Mutating a minibinder against a Pseudomonas DNA-cytosine methyltransferase

The target is a DNA-cytosine methyltransferase from Pseudomonas, possibly a single domain of it.

Target sequence: MDWIKAKDFDKASQAFTAFLRKYPNSSYAGNAQYWLGEVNLAKGDLQGAGQAFAKVSQQYPKHAKVPDSLYKLADVERRLGHTDKVKGILQQVVAQYPGTSAAQLAQRDPQRL

Starting minibinder: MSEKEEKEAERIVHRAALYVALRIFLPRKAEENGLTSEEALRFLRRLMRRFKRFAREHFEGDEERAREAIEIIEEAFDEVAAEIRR

Co-folded model of the target and the binder:
């Protein structure tokens, strides 16, 4: 079953990159940055996914997607074998973003401990 | 940013997110869960109906925009369905 094409990843990345270029100050800029992380993750580019997810908190620190992006960044670091970074990120999400879905997931994640 | 620019930005980002969901995430999730072609087709048809309902609600009062959105959704789902059948 070969229904995902390399062009679908490129088209998705281009759409969000163009969005960020045209609307860098939109309240949806953090959403676009988060989706770039998801696209990179789906195509197996762990380093690109980690860079994209990290930019959400770095460039849009007040954005609602920050807790989700941090949780996804922890997932990327886990796949890269960076266990100490995973623990730190999950602890940060629980401490700084209580009541969010990401905090609930991080709370139950055994790698937080 | 003006309110008109922010509404345009909202529409653009949500359309791109729907593209990712249809063309990347759903096919990958179906593949990861080992869905048969028939199961994947049923799942995609259910999702197509939900996206079309969302499009009609989102563009309520603008029948031309709703029709255009529905045609885009149907084309994308038909392409994925055809690939599943191969």

Every structure and effect described here comes from computation, and none has been measured at the bench.

What happens with valine in place of Ala9, in the binder's first helix? The mutant is predicted to bind far worse than the starting design. Ala9 rests against the target's Phe19 and Tyr23, and with valine there the complex has no reliable modelled arrangement. A likely reason is that these rings leave room for a methyl group but not for a branched side chain.

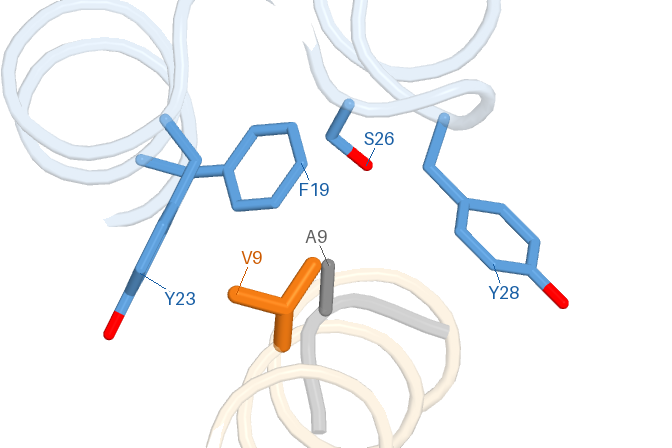
Valine in place of Ala9 near the target's Phe19 and Tyr23, with the old side chain in gray, the new one in orange and target residues in blue. Dashes in these pictures mark polar contacts in a single prediction; the discussion ignores those that don't recur across predictions.

How does the binder fare with tryptophan in place of Ala17? The mutation is predicted to be harmless, but no improvement. Both side chains lie against the target's Trp35. The binder's His14 gains contact with target Tyr28, while its Val20 and Val80 lose target Trp35 and Trp3, respectively. The big ring seems to trade contacts rather than add them, and the starting design remains the incumbent.

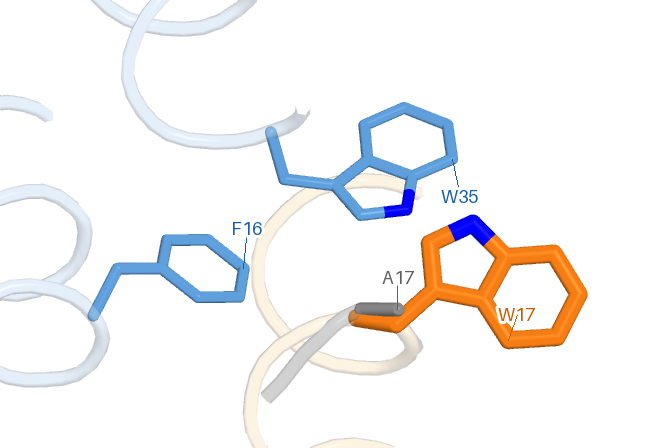
Tryptophan in place of Ala17, beside the target's Phe16 and Trp35.

What about asparagine in place of Glu31, together with aspartate in place of Glu83? Predicted binding is essentially unchanged, and neither is kept. The two glutamates only graze the target, whereas Asn31 hydrogen-bonds to its Asp2 and Asp83 forms a salt bridge with its Lys5. Such polar pairs may earn little because they compete with water, and the binder's Val80 also loses its contact with target Trp3.

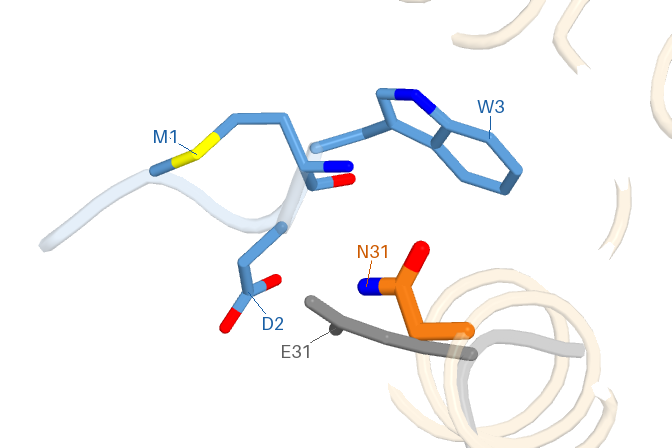
Asparagine in place of Glu31, with the target's Met1, Asp2 and Trp3.

What comes of isoleucine in place of Ala9 and arginine in place of Glu10? The result is a large predicted loss, with no dependable model of the complex. In the incumbent, Glu10 lies against the target's Tyr28 and hydrogen-bonds to it. Arginine reverses its charge, while isoleucine puts another branched side chain where valine already fares badly. Crowding at position 9 could be enough, but the two effects cannot be separated.

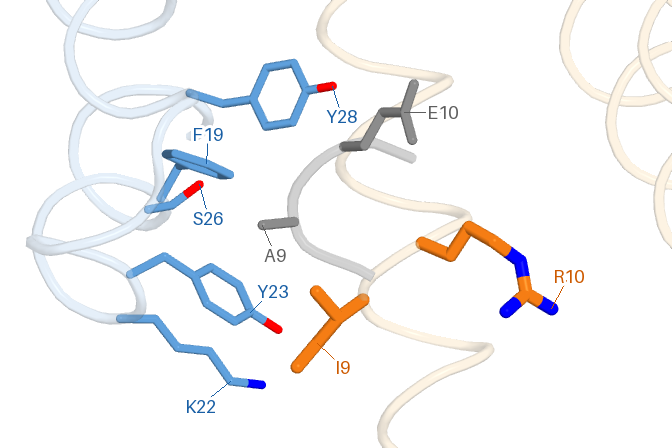
Isoleucine in place of Ala9 and arginine in place of Glu10, laid onto the earlier design's pose near the target's Phe19, Tyr23 and Tyr28.

What does glutamate do in place of His14? It is predicted to strengthen binding, and this mutant becomes the incumbent. The histidine hardly reaches the target's Tyr28, but glutamate lies against it and forms a hydrogen bond, as suits a carboxylate near a tyrosine hydroxyl.

The binder also repositions. Its Glu6 gives up hydrogen bonds to target Ser26 and the Ser27 backbone and settles against Tyr23, while its Glu10 picks up target Phe19 and a hydrogen bond to Ser26. The benefit may owe as much to this new seating as to the local contact.

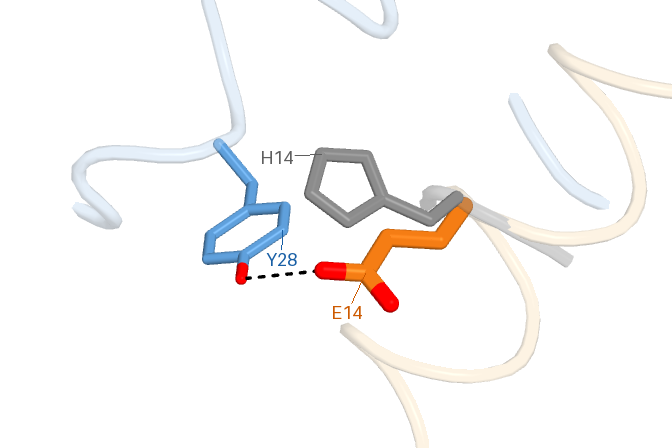
Glutamate in place of His14, next to the target's Tyr28.

How about tyrosine in place of Ala16? The mutant outperforms the incumbent in silico and replaces it. Alanine touches only the target's Phe16, while tyrosine also spreads across its Trp3, Lys11, Ala12 and Ala15. The ring plausibly covers a shallow surface that a methyl group leaves open. The binder's Glu14 loses its hydrogen bond to target Tyr28 along the way, so that bond appears dispensable.

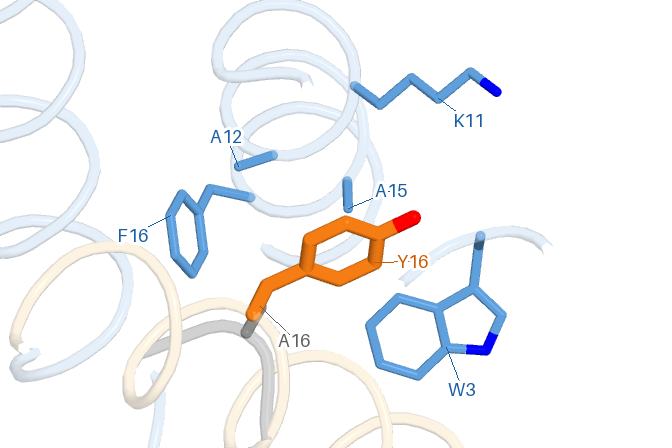
Tyrosine in place of Ala16, among the target's Trp3, Lys11, Ala12, Ala15 and Phe16.

What follows from asparagine in place of Tyr19? This mutation is predicted to be harmful and is dropped. In the incumbent, Tyr19 leans on the target's Lys7 and hydrogen-bonds to its backbone. Asparagine can form hydrogen bonds too, but it is probably too short to reach and makes no lasting contact. The binder shifts, and new contacts from its Ile24 and Leu26 to target Phe9 and Trp3 do not compensate.

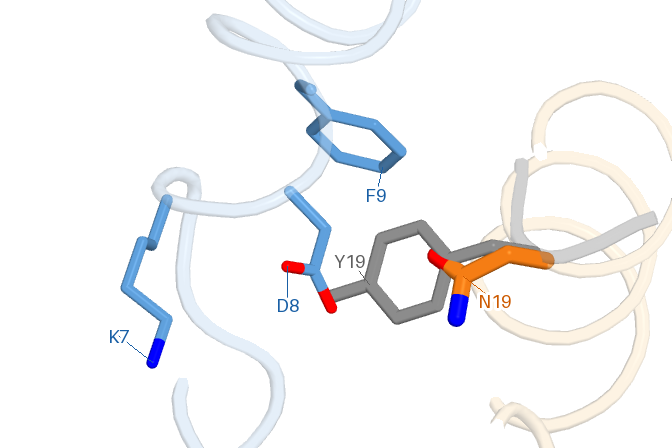
Asparagine in place of Tyr19, near the target's Lys7, Asp8 and Phe9.

What if the third helix carries tyrosine in place of Glu75 and serine in place of Glu79? Together they give a predicted gain, and both pass into the new incumbent. Glu75 has no stable partner on the target, whereas Tyr75 rests on its Asp8 and hydrogen-bonds to it. Ser79 gives up the contact Glu79 makes with target Lys7.

The binder's Tyr19 now engages target Asp8 as well, so this carboxylate is met by tyrosines from different helices. That is an attractive explanation, though removing negative charge nearby may also help, and neither mutation is tested alone.

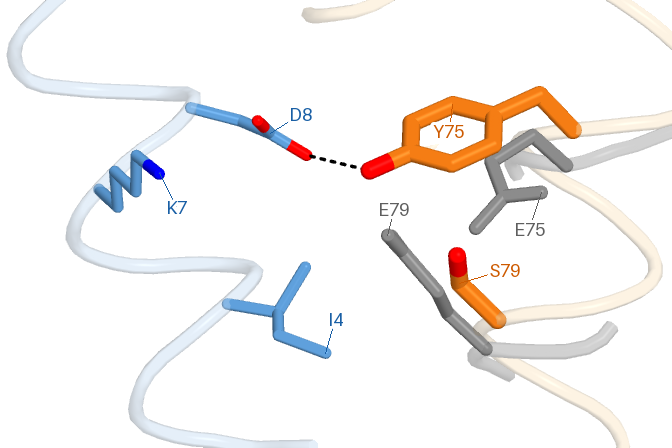
Tyrosine in place of Glu75 and serine in place of Glu79, with the target's Ile4, Lys7 and Asp8.

What is the effect of glutamate in place of Tyr19? It is predicted to weaken binding greatly. The tyrosine's hydrogen bond to target Asp8 disappears, along with its packing against Asp8 and Phe9, and glutamate finds no steady partner. Like asparagine it lacks the ring, and it probably repels Asp8 besides. The binder slips, with its Glu6 returning to the hydrogen bonds it makes in the starting design. Tyr19 stays.

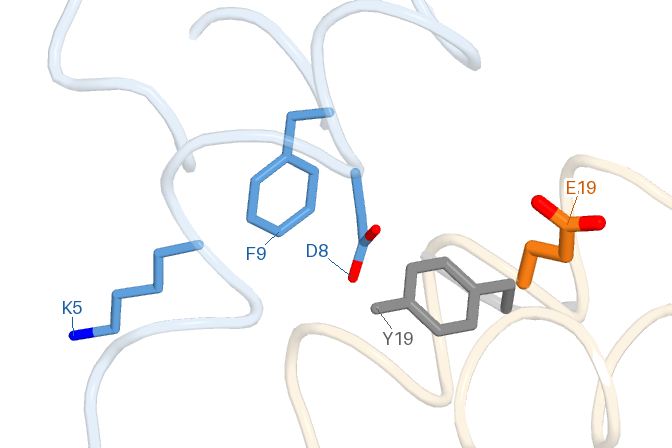
Glutamate in place of Tyr19, near the target's Lys5, Asp8 and Phe9.

How does methionine perform in place of Arg23? The mutant is predicted to bind worse and is set aside. Arg23 lies against the target's Lys5 and Phe9, which brings its positive charge close to the lysine's. Methionine removes that apparent repulsion and keeps Phe9, but loses the packing on Lys5, while the binder's Ala17 loses target Phe16. Arginine's long reach may be worth more than the charge costs.

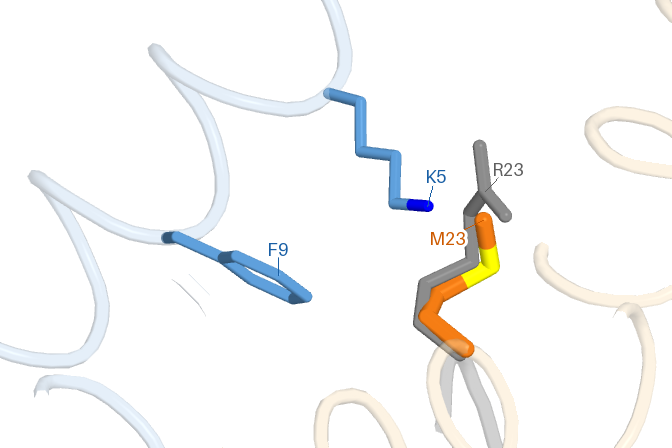
Methionine in place of Arg23, beside the target's Lys5 and Phe9.

What about glycine in place of Ala21, with glutamine in place of Arg86 at the binder's tail? The pair makes no real difference in silico, and the incumbent stands. Glycine gives up most of Ala21's contact with the target's Trp35, and glutamine loses Arg86's faint touch on its Asp2. Either these contacts matter little, or a new one between binder Ile24 and target Glu38 offsets them.

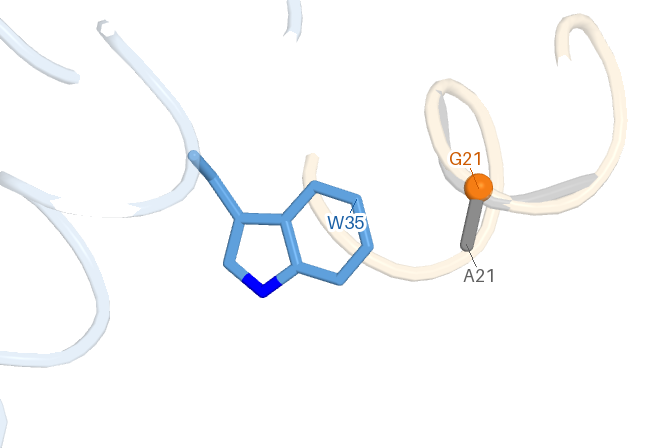
Glycine in place of Ala21, next to the target's Trp35.

What happens with leucine in place of Ala21 and glutamate in place of Arg23? This mutant underperforms in silico by a wide margin and is discarded. Leucine still meets the target's Trp35, and glutamate lies against its Lys7 and Phe9 but not Lys5. The binder moves, and farther along the helix its Glu10 loses target Phe19 and Ser26. A bulky leucine could be levering the helix out of position, although this mutant alone cannot apportion the blame.

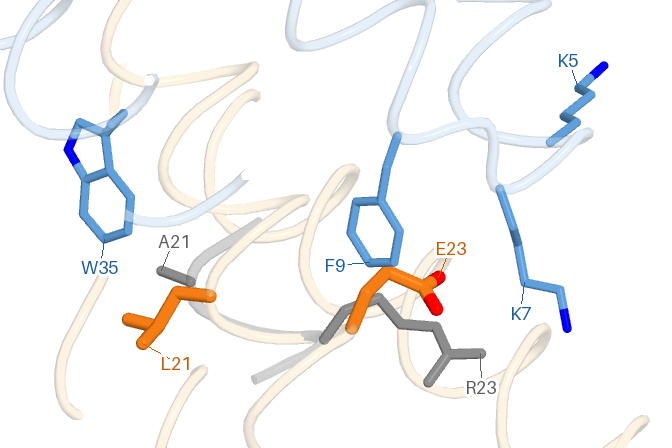
Leucine in place of Ala21 and glutamate in place of Arg23, with the target's Lys5, Lys7, Phe9 and Trp35.

What does glutamine do in place of Ala17? It brings a predicted loss, so alanine is retained. In the incumbent, Ala17 touches both Phe16 and Trp35 of the target. Glutamine keeps only Trp35, and the binder's Tyr19 loses target Phe9. Since tryptophan is tolerated here in the starting design, size alone is an unlikely cause, and a polar amide may simply suit this aromatic patch poorly.

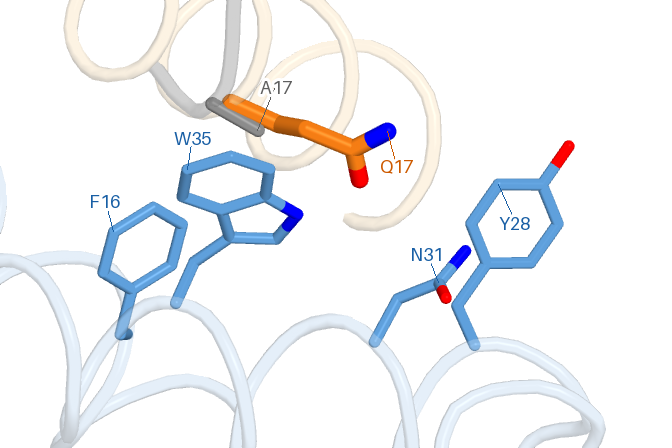
Glutamine in place of Ala17, near the target's Phe16, Tyr28, Asn31 and Trp35.

And glutamine in place of Glu6? The mutation is predicted to be neutral and is not carried forward. Glu6 rests on the target's Tyr23 and Ser26, and glutamine retains the Tyr23 contact. With the same length but no charge it does about as well, which suggests that the negative charge here matters little.

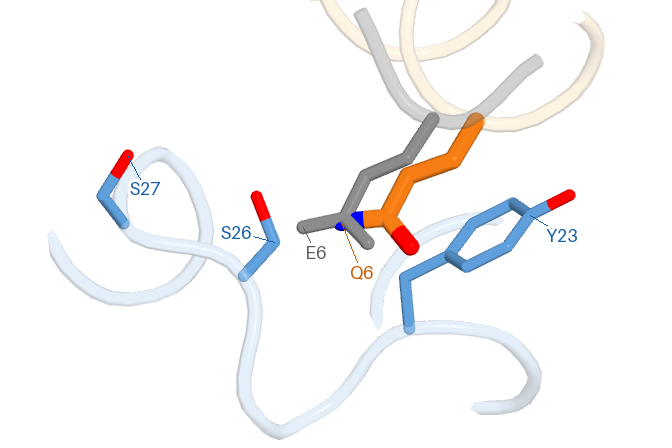
Glutamine in place of Glu6, with the target's Tyr23, Ser26 and Ser27.

What comes of aspartate in place of Glu10? The mutant is predicted to bind much worse, and Glu10 stays. Aspartate preserves the hydrogen bond to the target's Ser26 and the contact with its Tyr28, but no longer reaches Phe19. The binder's Ala17 and Tyr19 also lose target Phe16 and Phe9, respectively. Glutamate's extra methylene probably supplies packing that helps seat the whole helix, and aspartate is a poorer helix former too.

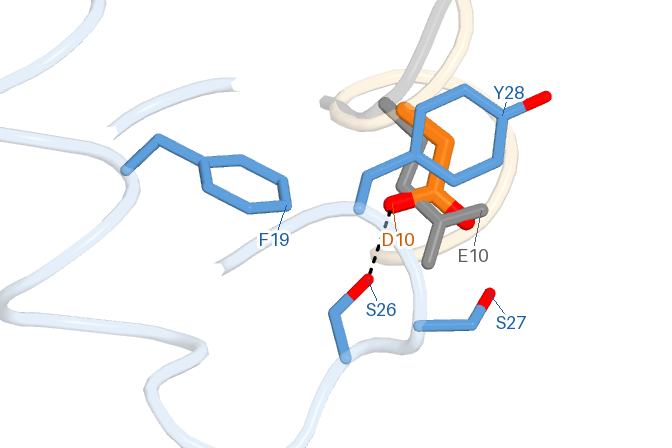
Aspartate in place of Glu10, among the target's Phe19, Ser26, Ser27 and Tyr28.

How does the binder fare with glutamine in place of Glu14? The mutation is predicted to weaken binding and is not adopted. Glu14 lies against the target's Tyr28, but glutamine makes no consistent contact, and the binder's Glu6 and Glu10 revert toward their starting contacts. Histidine at position 14 gives a similar arrangement, so the carboxylate seems to favor the newer seating, though the contacts do not show how.

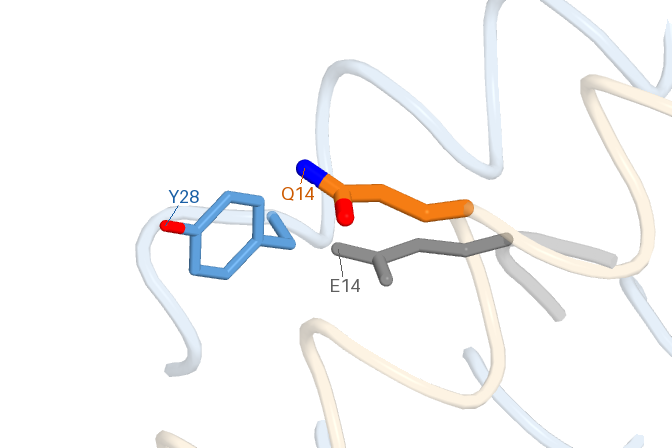
Glutamine in place of Glu14, next to the target's Tyr28.

What does glutamate in place of Arg23 do on its own? It is predicted to be harmful, and the incumbent holds. One might expect a salt bridge to the target's Lys5, but none forms. Like methionine, glutamate keeps Phe9 and loses Lys5, consistent with arginine's reach being what counts. The predicted loss is smaller than when Leu21 accompanies it, which suggests that the leucine does damage in that pair.

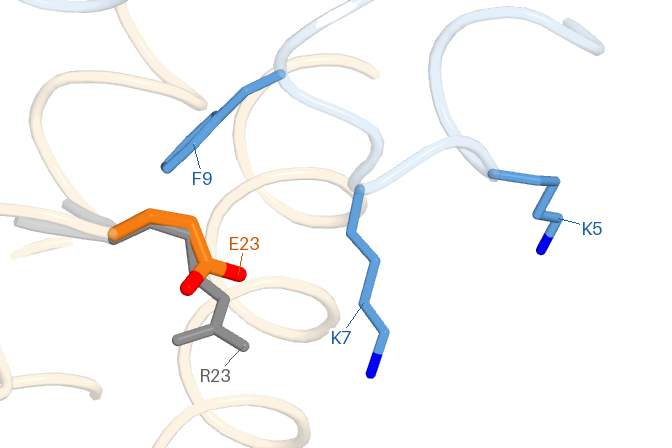
Glutamate in place of Arg23, near the target's Lys5, Lys7 and Phe9.

The best design overall carries Glu14, Tyr16, Tyr75 and Ser79. It is predicted to bind far better than the starting design, with a confidently modelled interface.

Final minibinder: MSEKEEKEAERIVERYALYVALRIFLPRKAEENGLTSEEALRFLRRLMRRFKRFAREHFEGDEERAREAIEIIEYAFDSVAAEIRR

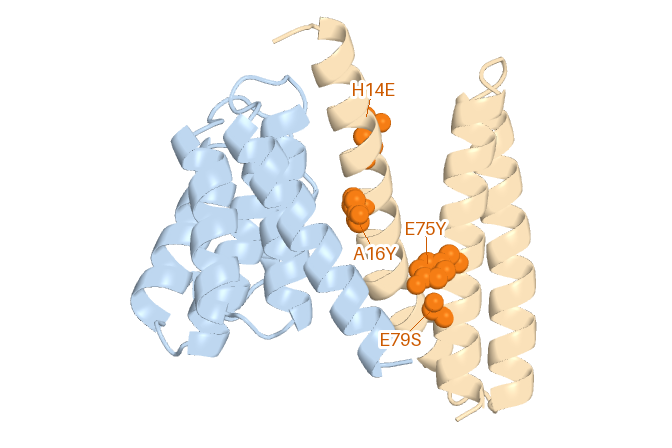
The final complex, with the target in pale blue, the binder in pale orange and the side chains that differ from the start as orange spheres.

For this target, the predictions favor a binder helix laid closely along an aromatic surface. Binder position 9 should stay small against target Phe19 and Tyr23, with branched side chains avoided. Position 10 prefers a full-length glutamate that spans target Phe19, Ser26 and Tyr28, and position 14 a glutamate beside Tyr28. The binder's Val13 and Val20 provide nonpolar contacts throughout, though neither is varied. Near target Trp35, alanine serves at binder positions 17 and 21, where glutamine and probably leucine, respectively, are best avoided.

Larger side chains are favored farther along the target's surface. These are a binder tyrosine at 16 over target Lys11, Ala12, Ala15 and Phe16, another at 19 against Asp8 and Phe9, and a third at 75, introduced along with Ser79, that also meets Asp8. Shorter polar or acidic residues at 19 are disfavored, and arginine is preferred at 23 despite the target's nearby Lys5. The charge at binder position 6 and extra polar pairs from positions 31 and 83 do little for predicted binding, so the priority is side chains whose size and reach fit the surface.